The target is the NadR/Ttd14 AAA domain-containing protein from Bacteroidota, and the binder is a nanobody.

Target sequence: MKYQNENFYILTGGPGVGKTSVLNELEKSGYTVMPETARAIIKEQMATGGEALPWKSKEIYMQLMVEASAESYREAISKNSLLPVFFDRGILDAVCYARMVGLDLSNEIQEIAEHYQYNTKIFIFPPWQAIYETDEERKQDWKEAEATFEAMKKTYQDYGYEIIEVPKDTVEKRKEFIINRIKQNTSDED

Starting nanobody: DVQLVESGGGLVQAGGSLGLSCAASGTFLVVLDAGWYRQAPGKQREMVATSLTETMLRYADSAKGRFTISRDNAKNTVYLQMNSLKPEDTAVYYCNYLIVTPRGVNEEYWGQGTQVTVSS

Modelled complex:
């Protein structure tokens, strides 16, 4: 394997932005996709009566996100893929969560965030404003979606990543956009 | 170019103890993650214990309460203390390191493995 972290691409964004559909199409096209860890953490904690849930203990939940994301990263390295590997969120999504809920990061977590490196190009899926502007409750949800989106961008940028917004389009066009940007990135690195 | 030097292993009676160690040497910037895996005959390799940091440790259910992973970042060495050993712990044990190369690329390295045999 050559330049393995340069082969690891993050797809991120808030809920309901079409990210999952694009990841499914990338997997059908033969790419390796590392699934989101947050949903699995919540399911396990609820089944076992654990306290690492966002509404019970924000710090423990964040720590589990970091651990699960690091494990996902290790699994991707072990697969030793010659093709791009796409991650449904990454370690910095846990850092973003910590920032948004007011948690301080331990030195240990900061070291993980700095050294578990992905490709510098981060694909982010923006929220769709039109969905949110139909009533008062949805306007407030839009403010939260926009704040989450901006916090994600800033968190990744603070760690030296370049944000690439995936255009609002069909699933197929979004997939093509991502693949084309990856081809340009590979050519530029020659 | 990184070299892993494993030590420990061998034959022990059920209920006994063994300590494993694995030192990383060579050209690299930092150790990110270290751990121990094992493979019994006819089985897939499985995680035994990992150390994401000196304090963020994870254990397989089969190892909890009996095995202790620790690491010394100054020596780039990871340890596995195995107590109350059972015949089902018989396997080849592999250390595993995730490291950052001088180019800033994260790479995985495996030890050659050491046999642990627990007789009844």
């Amino acid at each position: 394997m050559k330049y393995q972290n340069e082969n690891f691409y993050i797809l991120t964004g808030g809920p309901g932005v079409g990210k999952t559909s694009v990841l499914n199409e990338l997997e059908k096209s033969g790419y390796t996709v590392m699934p989101e860890t947050a949903r699995a953490i919540i399911k396990e904690q609820m089944a076992t009566g654990g306290e690492a849930l966002p509404w019970k203990s924000k710090e423990i939940y964040m720590q589990l996100m970091v651990e699960a994301s690091a494990e996902s990263y290790r699994e991707a390295i072990s697969k030793n893929s010659l093709l791009p590997v796409f991650f449904d969120r990454g370690i910095l999504d846990a850092v973003c969560y910590a920032r948004m809920v007011g948690l301080d990061l331990s030195n240990e977590i900061q070291e993980i965030a700095e050294h578990y490196q992905y490709n510098t190009k981060i694909f982010i899926f923006p929220p769709w404003q039109a969905i949110y502007e139909t009533d008062e409750e949805r306007k407030q949800d839009w403010k939260e979606a926009e704040a989450t989106f901006e916090a994600m961008k800033k968190t990744y940028q603070d760690y030296g990543y370049e944000i690439i917004e995936v255009p609002k389009d069909t699933v197929e066009k979004r997939k093509e956009f991502i693949i084309n940007r990856i081809k340009q990135n590979t050519s530029d690195e020659d | 170019d990184v070299q892993l030097v494993e030590s420990g292993g061998g034959l022990v009676q059920a209920g006994g103890s063994l300590g494993l160690s694995c030192a990383a040497s060579g050209t690299f910037l930092v150790v990110l993650d270290a751990g121990w895996y094992r493979q019994a005959p006819g089985k897939q390799r499985e995680m035994v214990a990992t150390s994401l940091t000196e304090t963020m440790l994870r254990y397989a259910d089969s190892a909890k309460g009996r095995f202790t992973i620790s690491r010394d970042n100054a020596k780039n060495t990871v340890y596995l203390q195995m107590n109350s050993l059972k015949p089902e712990d018989t396997a080849v044990y592999y250390c595993n390191y995730l490291i950052v190369t001088p180019r800033g690329v994260n790479e995985e390295y495996w030890g050659q493995g050491t046999q642990v045999t627990v007789s009844s």

Both the structures and the binding outcomes discussed here were computed from modeled complexes of target and binder; nothing was measured. Residues are numbered sequentially along each chain, not by an antibody scheme.

### Design 1: E108I

In the E108I variant, recognition of the target was predicted to be improved over the starting design. Residue 108 lies in CDR3, the third of the nanobody's binding loops. The original glutamate packed against the target's I77 and S78, two helix residues, and hydrogen-bonded to S78. The isoleucine gave up that bond and packed on I77 and R74 instead, while the binder's L98 lost its own contact with I77. A likely reason is that a nonpolar side chain suits I77 better than a charged one. E108I was carried forward.

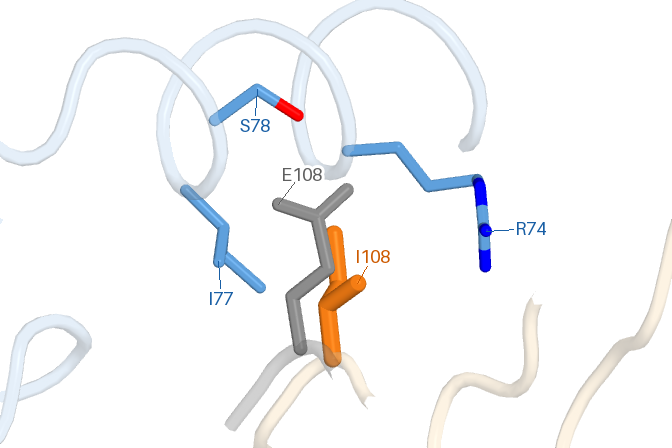
Close-up of E108I, with the old side chain in gray, the new one in orange, and target residues R74, I77 and S78 in blue. In every panel, a dashed line is a polar contact in that particular model; some don't hold up in repeat predictions, and the text doesn't count them.

### Design 2: R58D and Y97I

Against the target, the variant with R58D and Y97I was predicted to perform worse than the best design so far. In CDR2, the binder's R58 had formed a salt bridge with the target's E71, and D58 made no steady contact. Position 97, in CDR3, only brushed the target's R74 with either residue. Nearby, the binder's T53 and T55 gained contacts with the target's E108, without rescuing the prediction. Putting a negative charge where a positive one had faced E71 probably hurt, though the two mutations were not separated. The best design so far remained E108I.

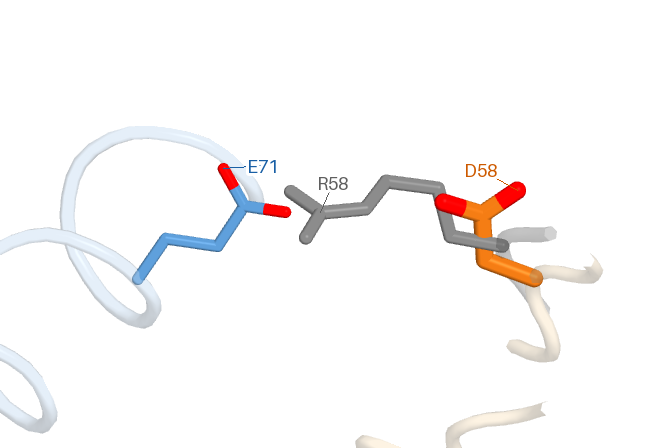
Close-up of R58D, with target residue E71.

### Design 3: T55S and M56L

In the variant with T55S and M56L, the binder's hold on the target was predicted to be about unchanged. Both positions are in CDR2. Residue 55 made only a light contact with the target's E108, as threonine and as serine. Residue 56 packed on the target's Q63 and E67, as methionine and as leucine. Each mutation swapped a side chain for one of similar character, which may be why so little changed. Neither was carried forward, and the best design so far stood.

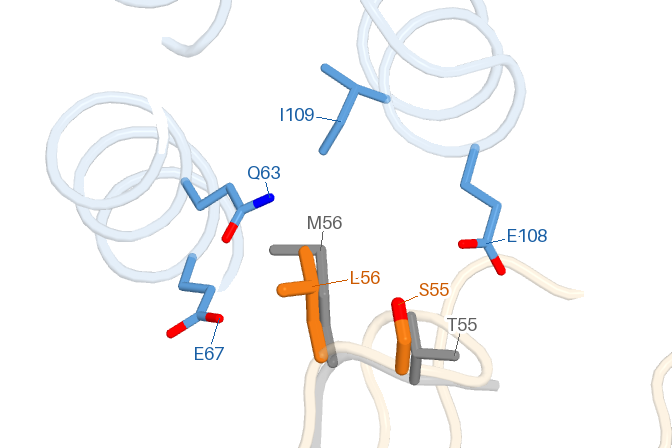
Close-up of T55S and M56L, with target residues Q63, E67, E108 and I109.

### Design 4: L32N, T50W and I108T

In the variant with L32N, T50W and I108T, recognition of the target was predicted to be far poorer than in the best design so far. Before the change, L32 in CDR1 packed on the target's H115 and Y116, and I108 packed on R74 and I77. T50 in CDR2 made no steady contact. The new complex could not be modeled with confidence, so its contacts cannot be read. Two nonpolar contact residues had become polar, a plausible cause, but the large tryptophan at position 50 may also have contributed. The best design so far was kept.

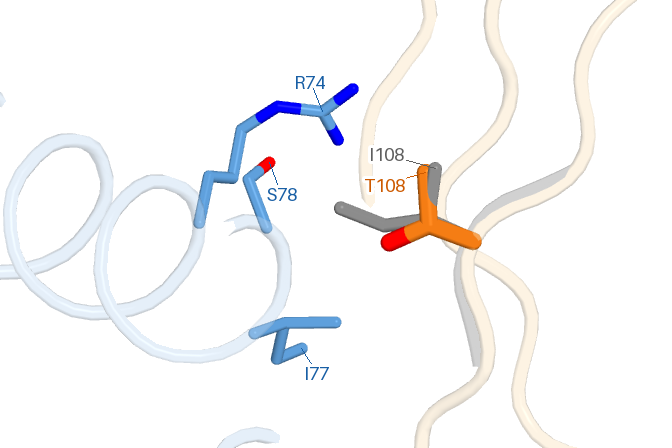
Close-up of I108T, laid onto the earlier design's pose, with target residues R74, I77 and S78.

### Design 5: L98E

Against the target, the L98E variant was predicted to perform far worse than the best design so far. This was a single mutation, so the result belongs to position 98 alone. The CDR3 leucine had packed on the target's R74 and Y116. With glutamate there, the model no longer settled on a trustworthy arrangement. The likely lesson is that this spot needs a nonpolar side chain, and that having the positively charged R74 nearby did not make a negative charge acceptable. L98 was retained.

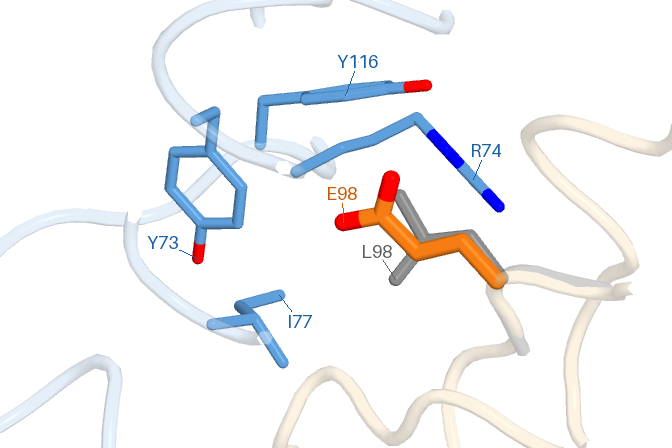
Close-up of L98E, laid onto the earlier design's pose, with target residues Y73, R74, I77 and Y116.

### Design 6: V30L, M56L and V105I

In the variant with V30L, M56L and V105I, the binder's hold on the target was predicted to be stronger. In CDR1, V30 had only grazed the target's H115, whereas L30 packed on it. In CDR2, L56 kept Q63 but lost E67. In CDR3, V105 had packed on the target's Y3, and I105 lightly touched Q4 and N5 instead. The backbone of the binder's N106 gained a hydrogen bond to N5, while R58 lost its salt bridge with E71. The larger side chain at position 30 may have helped, but the three mutations cannot be ranked from this result. All three were carried forward.

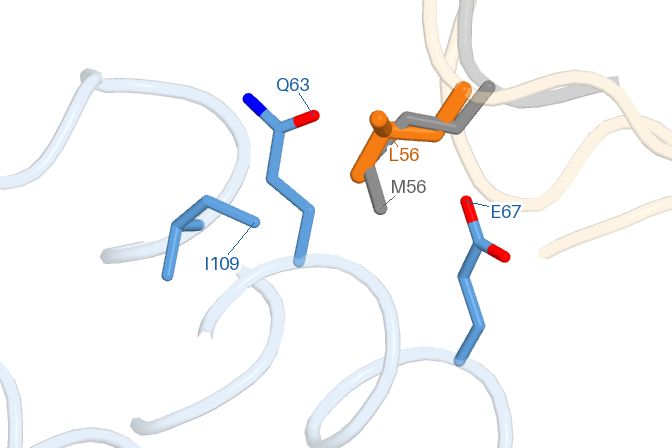
Close-up of M56L, with target residues Q63, E67 and I109.

### Design 7: Y97F

In the Y97F variant, recognition of the target was predicted to be about equal to that of the best design so far. The CDR3 tyrosine made only a slight contact with the target's R74, and the phenylalanine did the same. The salt bridge between the binder's R58 and the target's E71 reappeared, yet brought no visible benefit. Because phenylalanine is tyrosine without its hydroxyl, the result suggests that this group mattered little here. Y97 stayed in the best design so far.

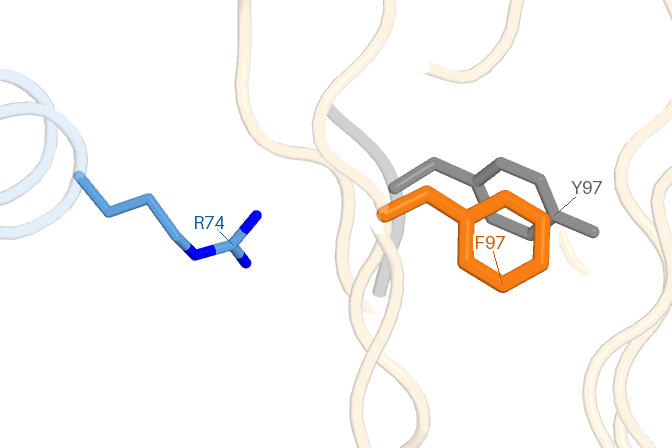
Close-up of Y97F, with target residue R74.

### Design 8: L32I, T53V and V100Q

Against the target, the variant with L32I, T53V and V100Q was predicted to perform about on par with the best design so far. I32 packed on H115 and Y116 just as L32 had. V53 kept T53's packing on the target's E108 and I112 but lost its hydrogen bond to E108. In CDR3, V100 had made no steady contact, and Q100 lightly touched Q117. R58 regained its salt bridge with E71, and L98 replaced N106 in packing on Y73. These gains and losses may have offset one another. None of the mutations was carried forward.

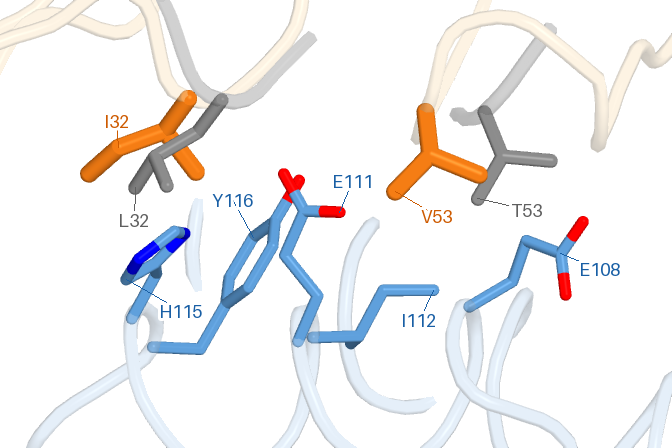
Close-up of L32I and T53V, with target residues E108, E111, I112, H115 and Y116.

### Design 9: I108F

In the I108F variant, the binder's hold on the target was predicted to be far weaker. On contacts alone this is surprising: F108 kept the packing on the target's R74 and I77 and added S78, and the binder's R58 gained packing on E67. The one listed loss was the hydrogen bond from N106's backbone to N5, which hardly seems enough to explain so large a drop. Perhaps the bulkier aromatic ring was poorly accommodated, though the contacts do not show it. I108 remained in the best design so far.

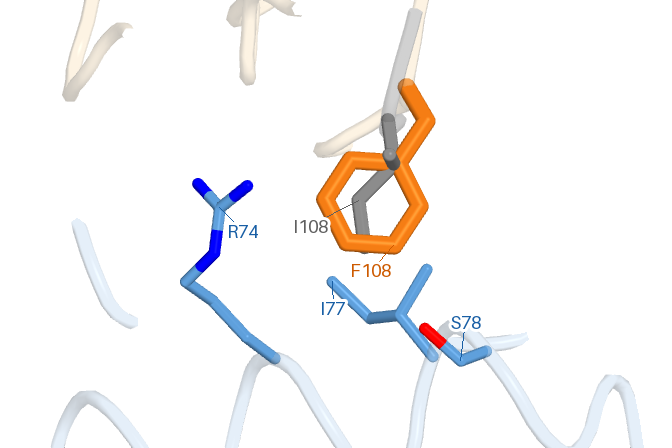
Close-up of I108F, with target residues R74, I77 and S78.

### Design 10: L32Y and L98I

In the variant with L32Y and L98I, recognition of the target was predicted to be far poorer than in the best design so far. L32 had packed on H115 and Y116, and L98 on R74 and Y116, so both mutations fell on residues that met the target's Y116. The new complex had no dependable pose. Tyrosine is larger and more polar than leucine, which may have disturbed position 32, but L98I could equally be responsible. Both leucines were kept.

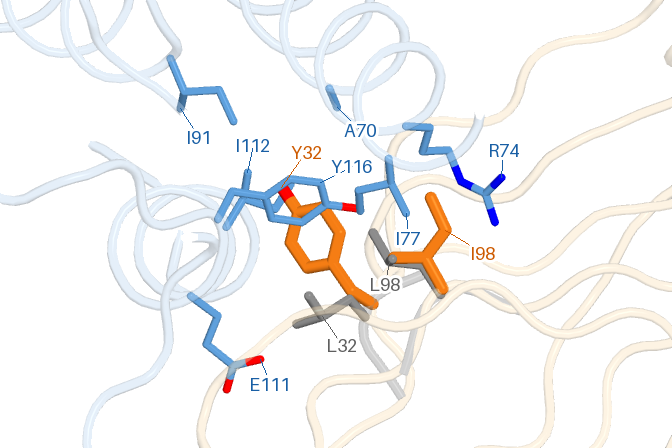
Close-up of L32Y and L98I, laid onto the earlier design's pose, with target residues A70, R74, I77, I91, E111, I112 and Y116.

### Design 11: L29V and I108L

Against the target, the variant with L29V and I108L was predicted to perform worse than the best design so far. Residue 29, in CDR1, made no steady contact before or after. L108 still packed on R74 but exchanged I77 for S78. Elsewhere, L98 lost its packing on R74 and N106 its backbone hydrogen bond to N5, while R58 regained its salt bridge with E71. Trading a nonpolar neighbor for a polar one is a plausible cost at position 108, but L29V was not tested separately. The best design so far was unchanged.

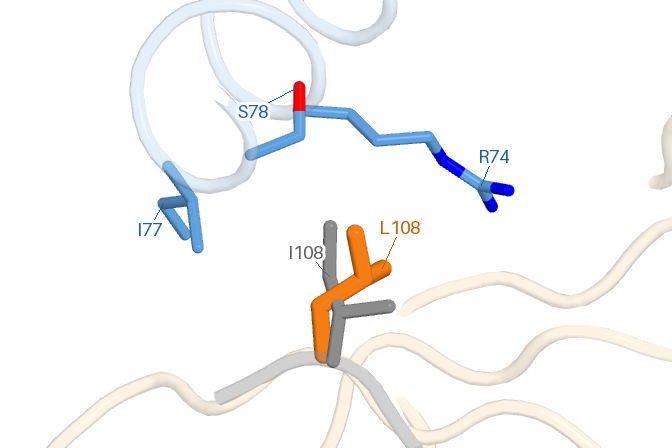
Close-up of I108L, with target residues R74, I77 and S78.

### Design 12: L32W, E54R and I108W

In the variant with L32W, E54R and I108W, the binder's hold on the target was predicted to be far weaker. L32 had packed on H115 and Y116, and I108 on R74 and I77. In CDR2, the binder's E54 made a backbone hydrogen bond to the target's E108, even though the two like charges sat close together. Arginine would remove that clash of charge, but no reliable pose emerged to show whether it did. Two bulky tryptophans at contact positions may have outweighed any gain. None of the three was adopted.

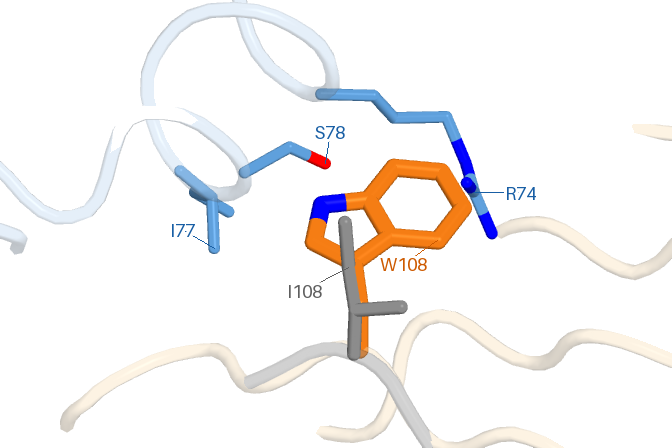
Close-up of I108W, laid onto the earlier design's pose, with target residues R74, I77 and S78.

### Design 13: L56I and V100Q

In the variant with L56I and V100Q, recognition of the target was predicted to be improved over the best design so far. L56 had packed on Q63 alone, and I56 packed on both Q63 and E67. Q100 lightly touched H115, where V100 had made no steady contact. R58 regained its salt bridge with E71, while N106 lost its packing on Y73. The fuller contact at position 56 may have contributed, but the two mutations were not separated. Both were carried forward.

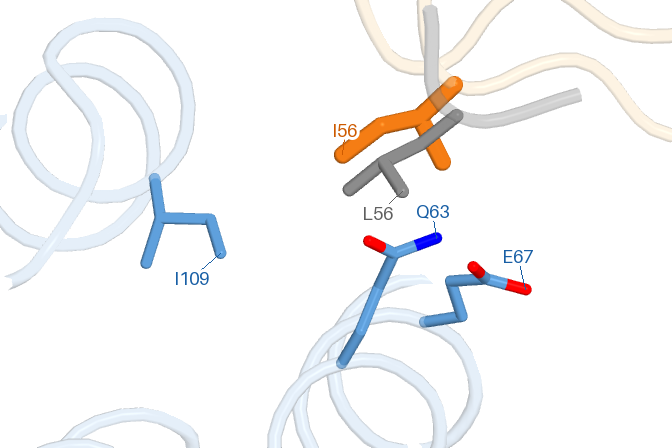
Close-up of L56I, with target residues Q63, E67 and I109.

### Design 14: L98V, E107N and Y109N

Against the target, the variant with L98V, E107N and Y109N was predicted to perform far worse than the best design so far. Only L98 had been in steady contact with the target, packing on R74 and Y116; E107 and Y109, also in CDR3, had not. No confident arrangement was found for the variant. Valine is nonpolar but smaller than leucine, so it may have filled the site less well. The other two mutations could still have mattered indirectly. The best design so far was retained.

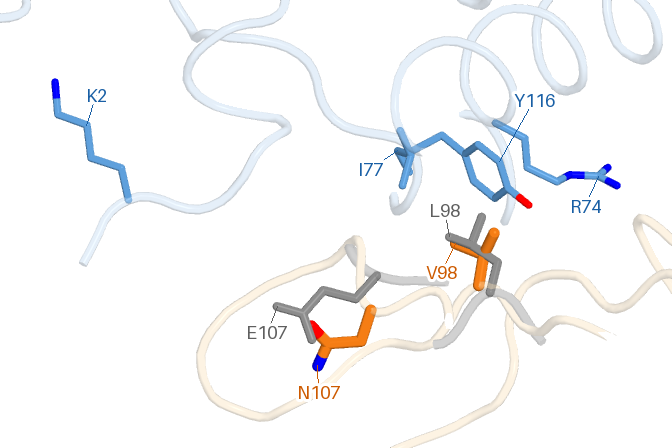
Close-up of L98V and E107N, with target residues K2, R74, I77 and Y116.

### Design 15: T53R, Y97E and N106Q

In the variant with T53R, Y97E and N106Q, the binder's hold on the target was predicted to be far weaker. T53 had hydrogen-bonded to the target's E108 and packed on E108 and I112, while Y97 barely met R74. N106 had hydrogen-bonded to Y73 and to the backbone of H115, and through its own backbone to N5. The new pose was too uncertain to read. Glutamine is longer than asparagine and may not have preserved that network, but the blame cannot be assigned. All three original residues stayed.

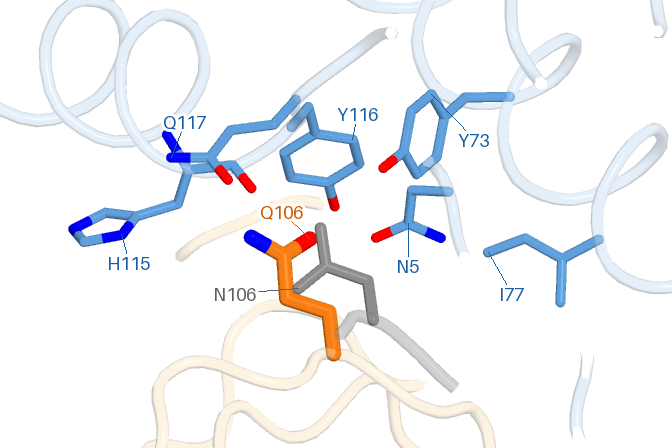
Close-up of N106Q, laid onto the earlier design's pose, with target residues N5, Y73, I77, H115, Y116 and Q117.

### Design 16: D33L and E54L

In the variant with D33L and E54L, recognition of the target was predicted to be far poorer than in the best design so far. In CDR1, D33 had formed a salt bridge with the target's R74, packed on it, and hydrogen-bonded to Y116. E54 had only lightly touched the target's E108. The model gave no settled pose for the pair. Leucine cannot form a salt bridge, so losing D33 is the likelier cause, although E54L was not tested alone. Neither mutation was carried forward.

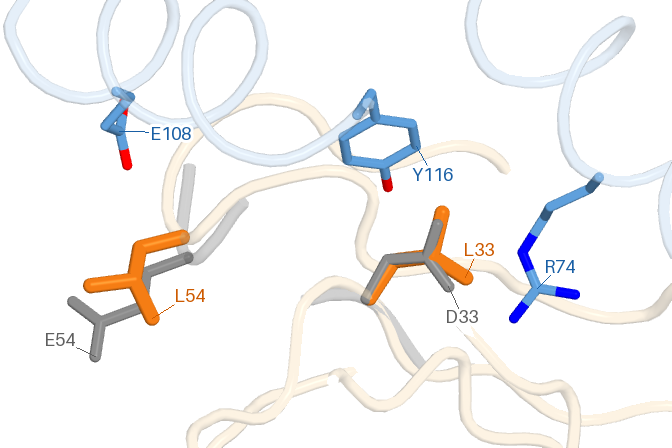
Close-up of D33L and E54L, laid onto the earlier design's pose, with target residues R74, E108 and Y116.

### What this target wants from a binder

The best design overall was the one with L56I and V100Q, built on E108I, V30L and V105I. It was predicted to bind far better than the starting nanobody.

Final nanobody: DVQLVESGGGLVQAGGSLGLSCAASGTFLLVLDAGWYRQAPGKQREMVATSLTETILRYADSAKGRFTISRDNAKNTVYLQMNSLKPEDTAVYYCNYLIQTPRGINEIYWGQGTQVTVSS

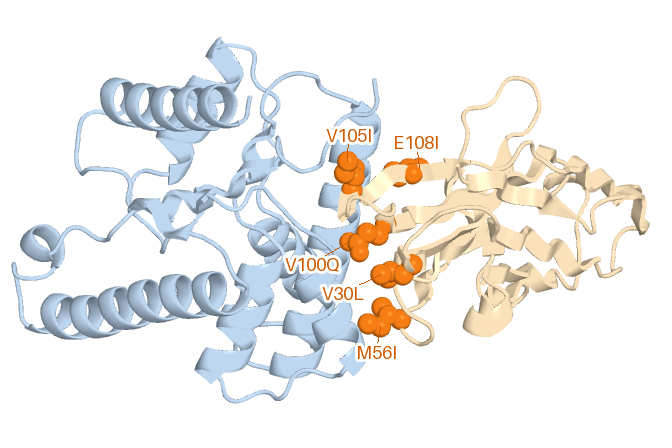
The whole final complex, with the target in pale blue, the binder in pale orange, and side chains that differ from the start as orange spheres.

The predictions favor a nonpolar core framed by a few well-placed polar contacts. At position 108, isoleucine against R74 and I77 did best. Phenylalanine alone was far worse, and leucine, threonine and tryptophan fell short in combinations. At position 98, leucine is favored: glutamate alone was far worse, and designs containing isoleucine or valine also failed. Position 32 appears to accept leucine or isoleucine against H115 and Y116, while asparagine, tyrosine and tryptophan appeared only in combinations that did poorly.

Around this core, D33 pairs with R74, and N106 bonds to N5, Y73 and H115. Both look worth keeping, though their replacements were tested only alongside other mutations. R58 suits the negative charge of E71, but its salt bridge came and went without tracking the outcome, so it seems helpful rather than decisive. Position 56 favors a medium-sized nonpolar residue against Q63 and E67, and leucine at position 30 may help by packing on H115.

The main things to avoid are a charge at position 98, a bulky aromatic at 108, and, more tentatively, a negative charge at 58 or the loss of the one at 33. Finally, F108 kept its contacts and still did far worse, so a list of contacts alone should not be trusted to predict an outcome.